The starting design is a 92-residue minibinder that lays its first strand alongside a strand of the target, a bacterial N-acetyltransferase domain-containing protein, and rests the face of its sheet on a neighboring target helix. All structures and outcomes here are computed, not measured, so real binding may differ.

Target sequence: MTGGRRVARAEAQHVPAIVGLLADDHLGSGRERAGDDPAYASAFERIDADPHQLLVVVLDPDDEVVGTLQLSFIAGLSRGGALRSQIESVRVASSQRGSGLGTTLFEWAIEYSRSHGAALVQLTTDKSRPEAKAFYERLGFVASHEGMKLAL

Starting binder sequence: MEEDLLEFEDGTAYVVYRGPEADELAEAIFRRGPEEAERLARAAAEALRRGPDIRRVIILVPGPDGRPRRVEVEIERDPDSGRRRVRVRFER

This is the structural model for those sequences.
Amino acid sequence: MTGGRRVARAEAQHVPAIVGLLADDHLGSGRERAGDDPAYASAFERIDADPHQLLVVVLDPDDEVVGTLQLSFIAGLSRGGALRSQIESVRVASSQRGSGLGTTLFEWAIEYSRSHGAALVQLTTDKSRPEAKAFYERLGFVASHEGMKLAL
Amino acid sequence: MEEDLLEFEDGTAYVVYRGPEADELAEAIFRRGPEEAERLARAAAEALRRGPDIRRVIILVPGPDGRPRRVEVEIERDPDSGRRRVRVRFER
């Protein structure tokens, strides 16, 4: 039996599950608050109201959240006014490990970006995860730039 | 050959093919015309819980430089007869 998983725009009710996925990765578990913290509801409202943001969840056949991805569309004047997209906050539930869902979700996000006018797709990855770099390179990403972050 | 299905609320489905045999599938789709794409899209729609509501299937197969090649199959249902008509659009 081949059952599809369903991708839907995230709704407020999904936020606790999304936060749970973000915290489930031990590298990220110290960075997240309890999933019902009002800060997450406020952040979701800002995302939901922004037409250049798309936060999605992946639902299994029982309507449980098993994945999430956030896509931002970024306008700019450089490169002839080319639109670009950025993929962030990609998580797949451990129950889906080995299923190929992560790869499928990225391939969808790339195609979604292209079909909605983006000329390139970008992401950043934590340098502490070297296997992630190989994964992105297989999808066609090139590590052409340095990511610089300054905590404020 | 690995196969993944993602279903969206607007009646669109993505089917993604990966693995050693997917290169041959891509060649079959792009060299032999729309019949193979139609067959795959119908199979994907039948596999989904909302299969009768699927109106468009995006097939992604391996392509050059690691980027997937895309075929769009529109599925239209005649409400009077119940017959499905299929239109295939190749991209590149």

Binder L5 and E7 pair with the target strand through backbone hydrogen bonds, both to R5 and the latter also to V7. Side chains from binder strands 1, 2 and 4 meet the target helix between T103 and R114. Each variant is compared with the reference, the best design up to that point, which is initially the starting design.

The first variant has E to Q at position 91, a binder loop site where glutamate forms a salt bridge with target R114 but also lies near the like-charged target E111. The replacement is computed to be neutral, and the reference stays. Q91 keeps no lasting contact with the target. Removing the charge takes away both an attraction and a repulsion, which may roughly cancel.

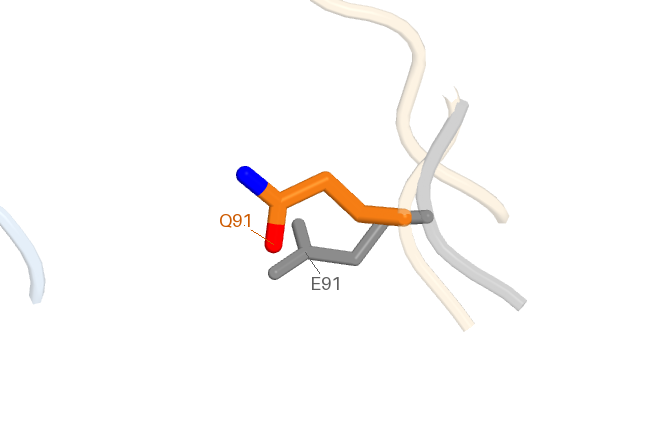
E to Q at position 91, with the old binder laid onto the new pose, the old side chain gray and the new one orange; target residues, blue in close-ups, are too distant to appear here. Only one of the repeated predictions is pictured each time, with dashes for its possible hydrogen bonds; only those that persist from model to model count as bonds in the text.

On binder strand 1, D to I at position 4 replaces an aspartate that forms a salt bridge with target R5 and both rests against and hydrogen bonds to target T104. This variant is expected to be a much weaker binder. The prediction cannot place it reliably on the target, plausibly because isoleucine can supply neither polar interaction.

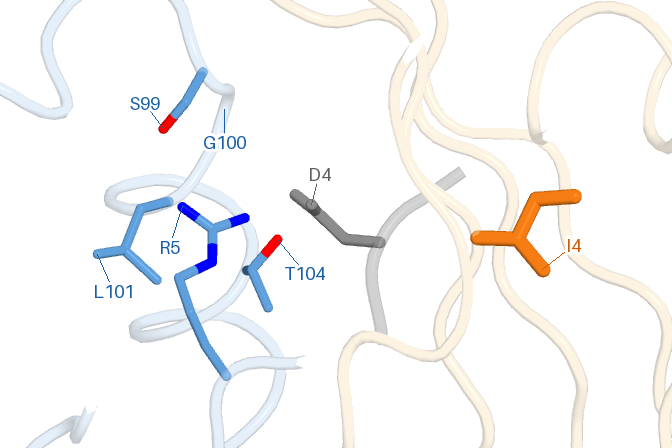
D to I at position 4, with target R5, T104 and S99 to L101.

D to Y at position 4 exchanges the same aspartate, the partner of target R5 and T104, for an aromatic residue. The change is computed to be unfavorable, though less so than isoleucine. Again the binding arrangement is uncertain. Tyrosine can hydrogen bond, but it is bulky and uncharged, so both results suggest that a small acidic side chain suits this site.

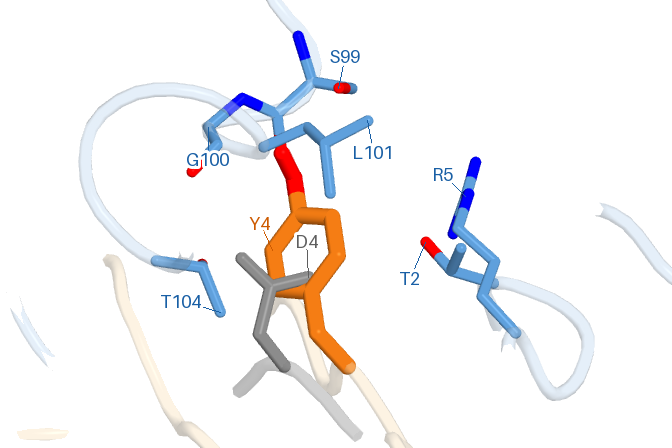
D to Y at position 4, with nearby target residues including T2, R5 and T104.

Binder L6, on the same strand, lies against target R5, V7 and T104, where the target's strand and helix meet. With L to Q at position 6, a far weaker binder is expected. No dependable complex emerges. The likely cost is burying a polar amide where leucine provides a nonpolar fit.

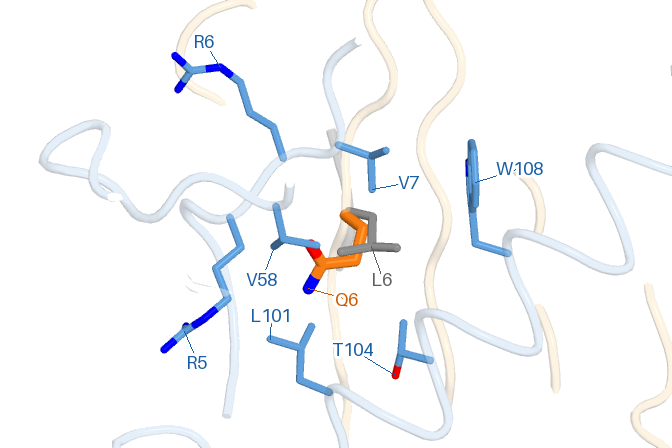
L to Q at position 6, among target residues including R5, V7, T104 and W108.

L to F at position 5 alters a strand 1 residue whose link to target R5 is a backbone hydrogen bond. Predicted binding is about the same, and leucine is retained. The new ring leans on target M1, at the very tip of the chain. A contact with such a probably mobile end may be worth little.

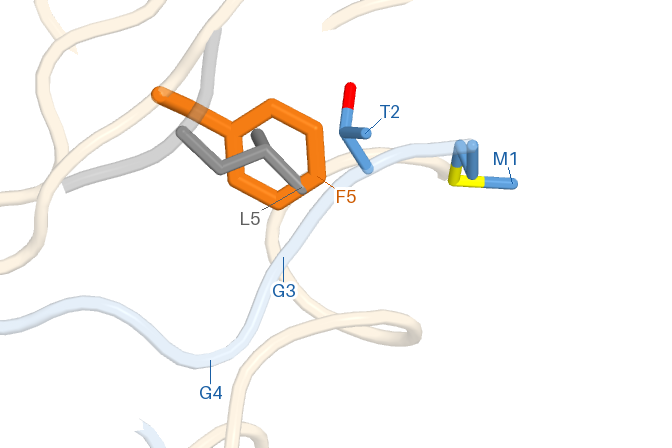
L to F at position 5, beside target M1 to G4.

L to S at position 5 puts a small polar side chain on that same backbone partner of target R5. This too is computed to make no real difference, and it is not kept. S5 only grazes target M1, G3 and R5. Binder L6 gains contact with target L105, and binder E9 hydrogen bonds to the backbone of target R9, while binder V16 leaves target T104 and binder R49 parts from target R6 and D63. With leucine, phenylalanine and serine faring alike, the side chain at position 5 appears to matter little.

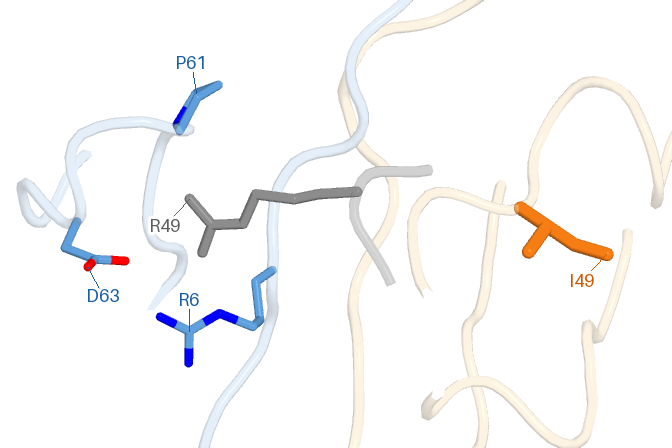
L to S at position 5, with target M1, T2, G3 and G4.

In the reference, binder loop residue R49 forms a salt bridge with target D63, hydrogen bonds to the backbone of target P61 and sits near the positive target R6. R to I at position 49 is computed to be strongly unfavorable, leaving the binder without a trustworthy placement. Lost polar contacts may contribute, but the serine variant drops the D63 bridge at no net cost, so that bridge alone is an unlikely explanation.

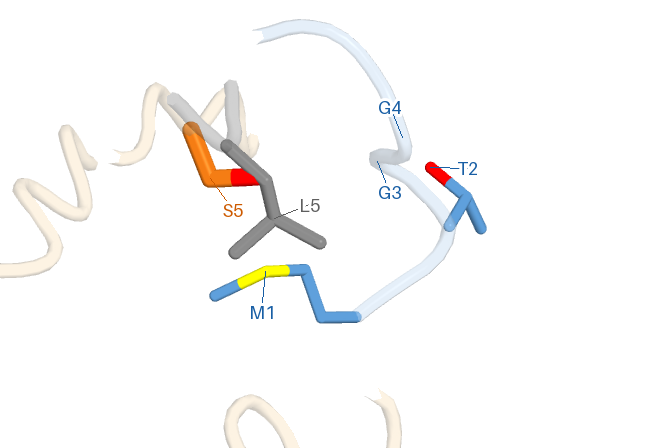
R to I at position 49, with the variant laid onto the earlier design's pose near target R6, P61 and D63.

P to R at position 68 changes a proline on binder strand 4 that only brushes target E107. The variant is expected to be a stronger binder and becomes the reference, so R68 is carried forward. The arginine lies along E107 and forms a salt bridge with it, and binder V16 now reaches E107 too. A long, positive side chain probably helps by complementing this acidic part of the helix, and removing proline may also suit the strand.

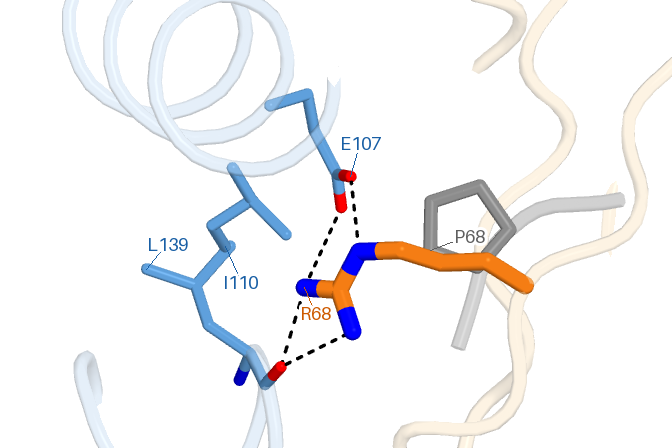
P to R at position 68, with target E107, I110 and L139.

In this reference, the ring of binder F8 on strand 1 nestles among target V7, A8, W108 and Y112. F to V at position 8 gives what is expected to be a weaker binder. Valine scarcely reaches V7 and W108, although binder L6 picks up target R6 and binder E9 picks up target A8. The short side chain seems unable to fill this largely hydrophobic patch.

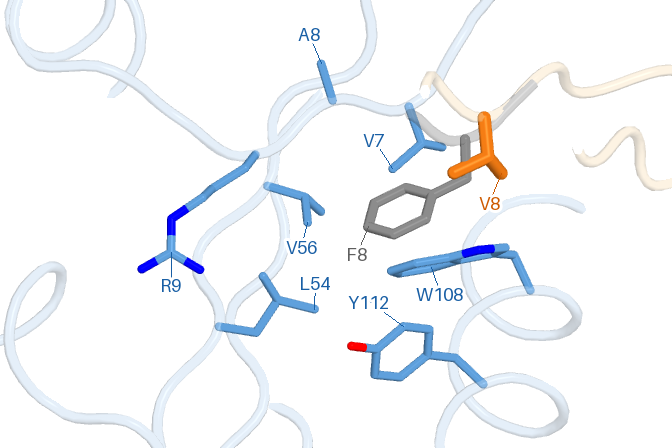
F to V at position 8, with target residues including V7, A8, W108 and Y112.

On binder strand 2, Y to H at position 14 replaces a ring that rests on target W108 and E111. The replacement is computed to be unfavorable. Histidine touches the same residues, but binder V16 loses contact with target E107, and binder R70 no longer lies against target R114. The smaller, more polar ring may support the sheet less well against the helix.

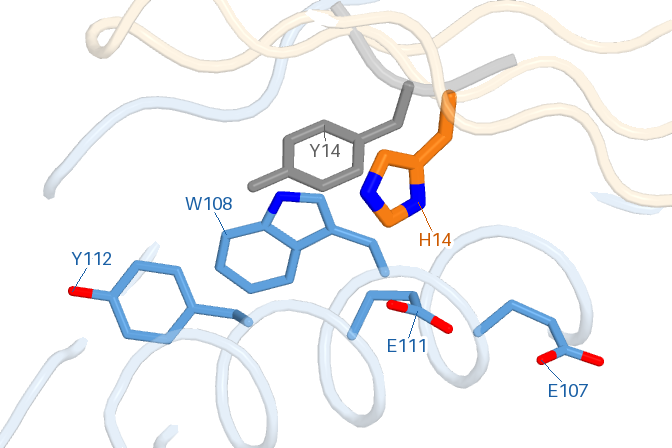
Y to H at position 14, facing target E107, W108, E111 and Y112.

V to R at position 61 affects a residue on binder strand 3 with no persistent target contact. Much weaker binding is expected, and the prediction settles on no convincing complex. Interface contacts do not explain this. One possibility is that a long, charged side chain disrupts the binder's own fold.

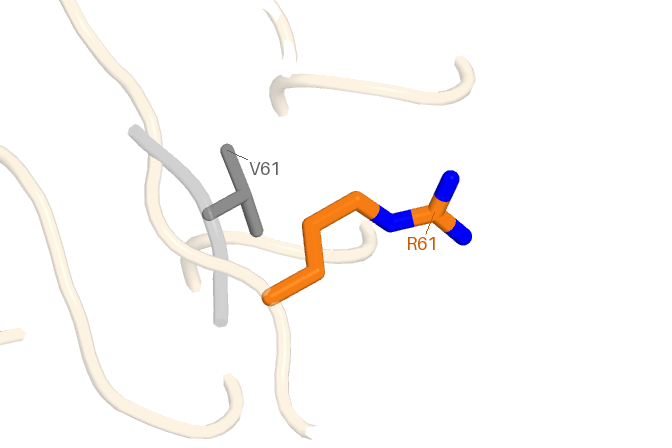
V to R at position 61, with the variant laid onto the earlier design's pose and no target residue near enough to draw.

R to I at position 68 removes the binder arginine that lies along target E107 and pairs with its charge. The computed effect is highly unfavorable, and the binder's position becomes uncertain. Isoleucine cannot form the salt bridge. Since the design with proline docks without that bridge, a branched, nonpolar side chain may also fit poorly beside the glutamate.

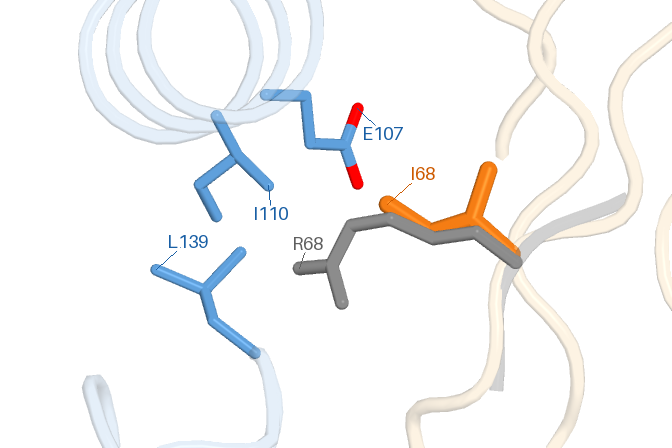
R to I at position 68, with target E107, I110 and L139.

G to R at position 51 adds a side chain to a binder loop site that has no regular contact with the target. This is computed to be favorable, and the new reference carries R51 along with R68. R51 does not engage the target steadily either, and binder R18 loses its hydrogen bond to target T104. The contacts leave the gain unexplained, though altered loop flexibility or overall charge could play a part.

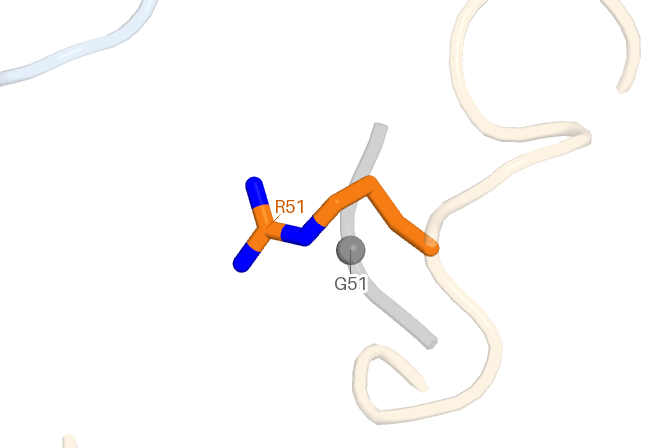
G to R at position 51, with no target residue close enough to show.

Binder R70, on strand 4, stretches across target E111 and R114, forming a salt bridge with the first while sharing the charge of the second. With R to Q at position 70, the design is expected to be a far weaker binder. Glutamine makes only glancing contact with either residue. The salt bridge and the packing of the long side chain apparently outweigh any repulsion from R114.

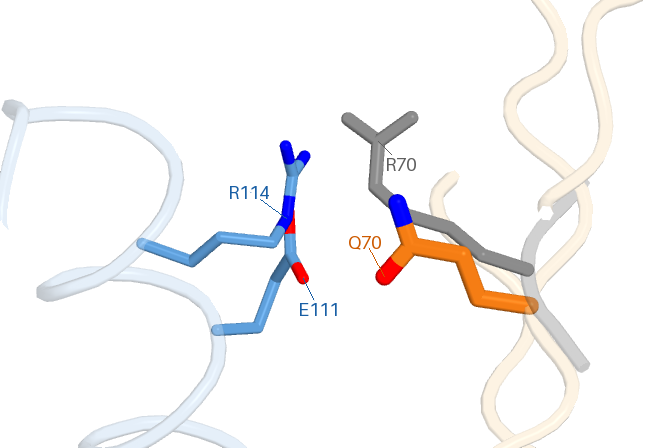
R to Q at position 70, opposite target E111 and R114.

V to I at position 16 enlarges a residue on binder strand 2 that sits against target T104 and E107. A stronger binder is expected, and I16 joins R51 and R68 in the reference. Isoleucine keeps only the E107 contact, but its surroundings adjust. Binder L5 gains a backbone hydrogen bond with target R5, binder L6 reaches target W108, and binder F8 reaches target A8. Meanwhile binder L6, E7 and R18 lose packing with target R5, R6 and T103, respectively. The benefit may come from a subtly different seating of the sheet.

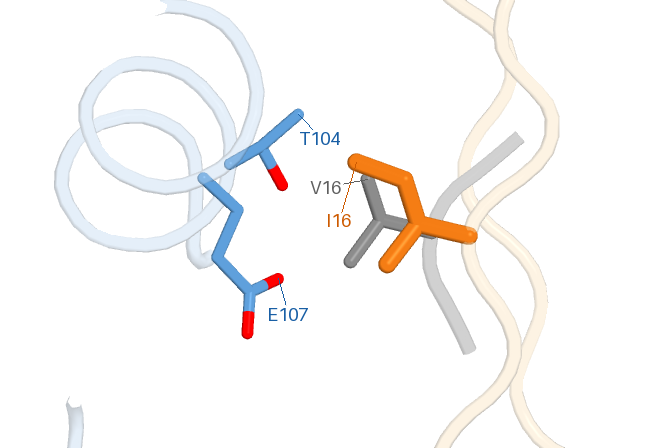
V to I at position 16, with target T104 and E107.

On binder strand 3, I to H at position 58 replaces an isoleucine that now rests against target E111. The change is computed to be unfavorable and is not kept. H58 holds no stable target contact, binder F8 withdraws from target A8 and Y112, and binder E9 loses a backbone hydrogen bond with target V7. Isoleucine probably both covers the nonpolar stem of E111 and steadies the sheet, which could explain the losses on and beside strand 1.

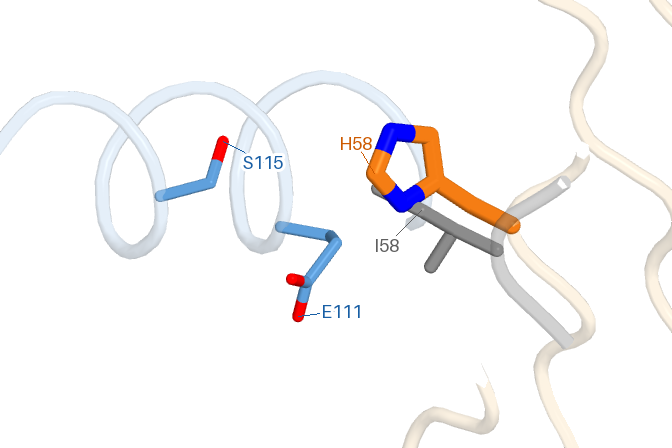
I to H at position 58, with target E111 and S115.

The best design overall combines V to I at position 16, G to R at position 51 and P to R at position 68. It is expected to be a much stronger binder than the starting design, and its interface is predicted with confidence.

Final binder sequence: MEEDLLEFEDGTAYVIYRGPEADELAEAIFRRGPEEAERLARAAAEALRRRPDIRRVIILVPGPDGRRRRVEVEIERDPDSGRRRVRVRFER

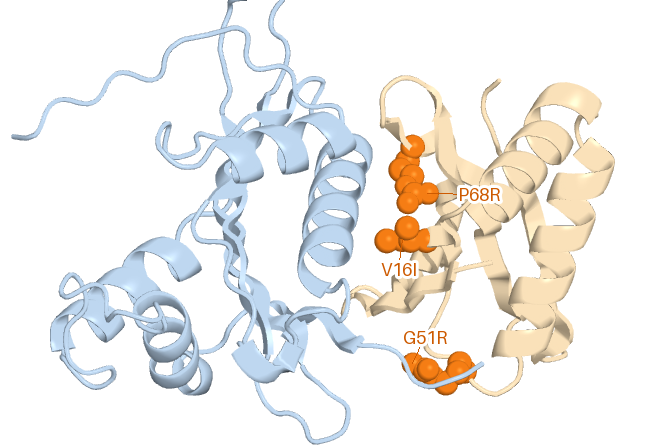
The whole final complex, with the target pale blue, the binder pale orange and the side chains that differ from the start as orange spheres.

Against this target, the predictions favor a binder whose backbone at positions 5, 7 and 9 pairs with target R5 and V7, with latitude in the side chain at position 5. Beside that pairing, they favor a small acidic residue at binder position 4 for target R5 and T104, nonpolar leucine at 6, and large aromatic rings at 8 and 14 around target W108. Along the helix, target E107 and E111 are best met by binder arginines at 68 and 70 for charge pairing and isoleucines at 16 and 58 for packing.

The predictions also prefer arginine at binder positions 49 and 51 and valine at 61, although none is part of the final interface, while the charge at 91 seems dispensable. They argue against removing the charges at 4, 49, 68 or 70, shrinking the rings at 8 or 14, and placing polar or charged side chains at 6, 58 or 61.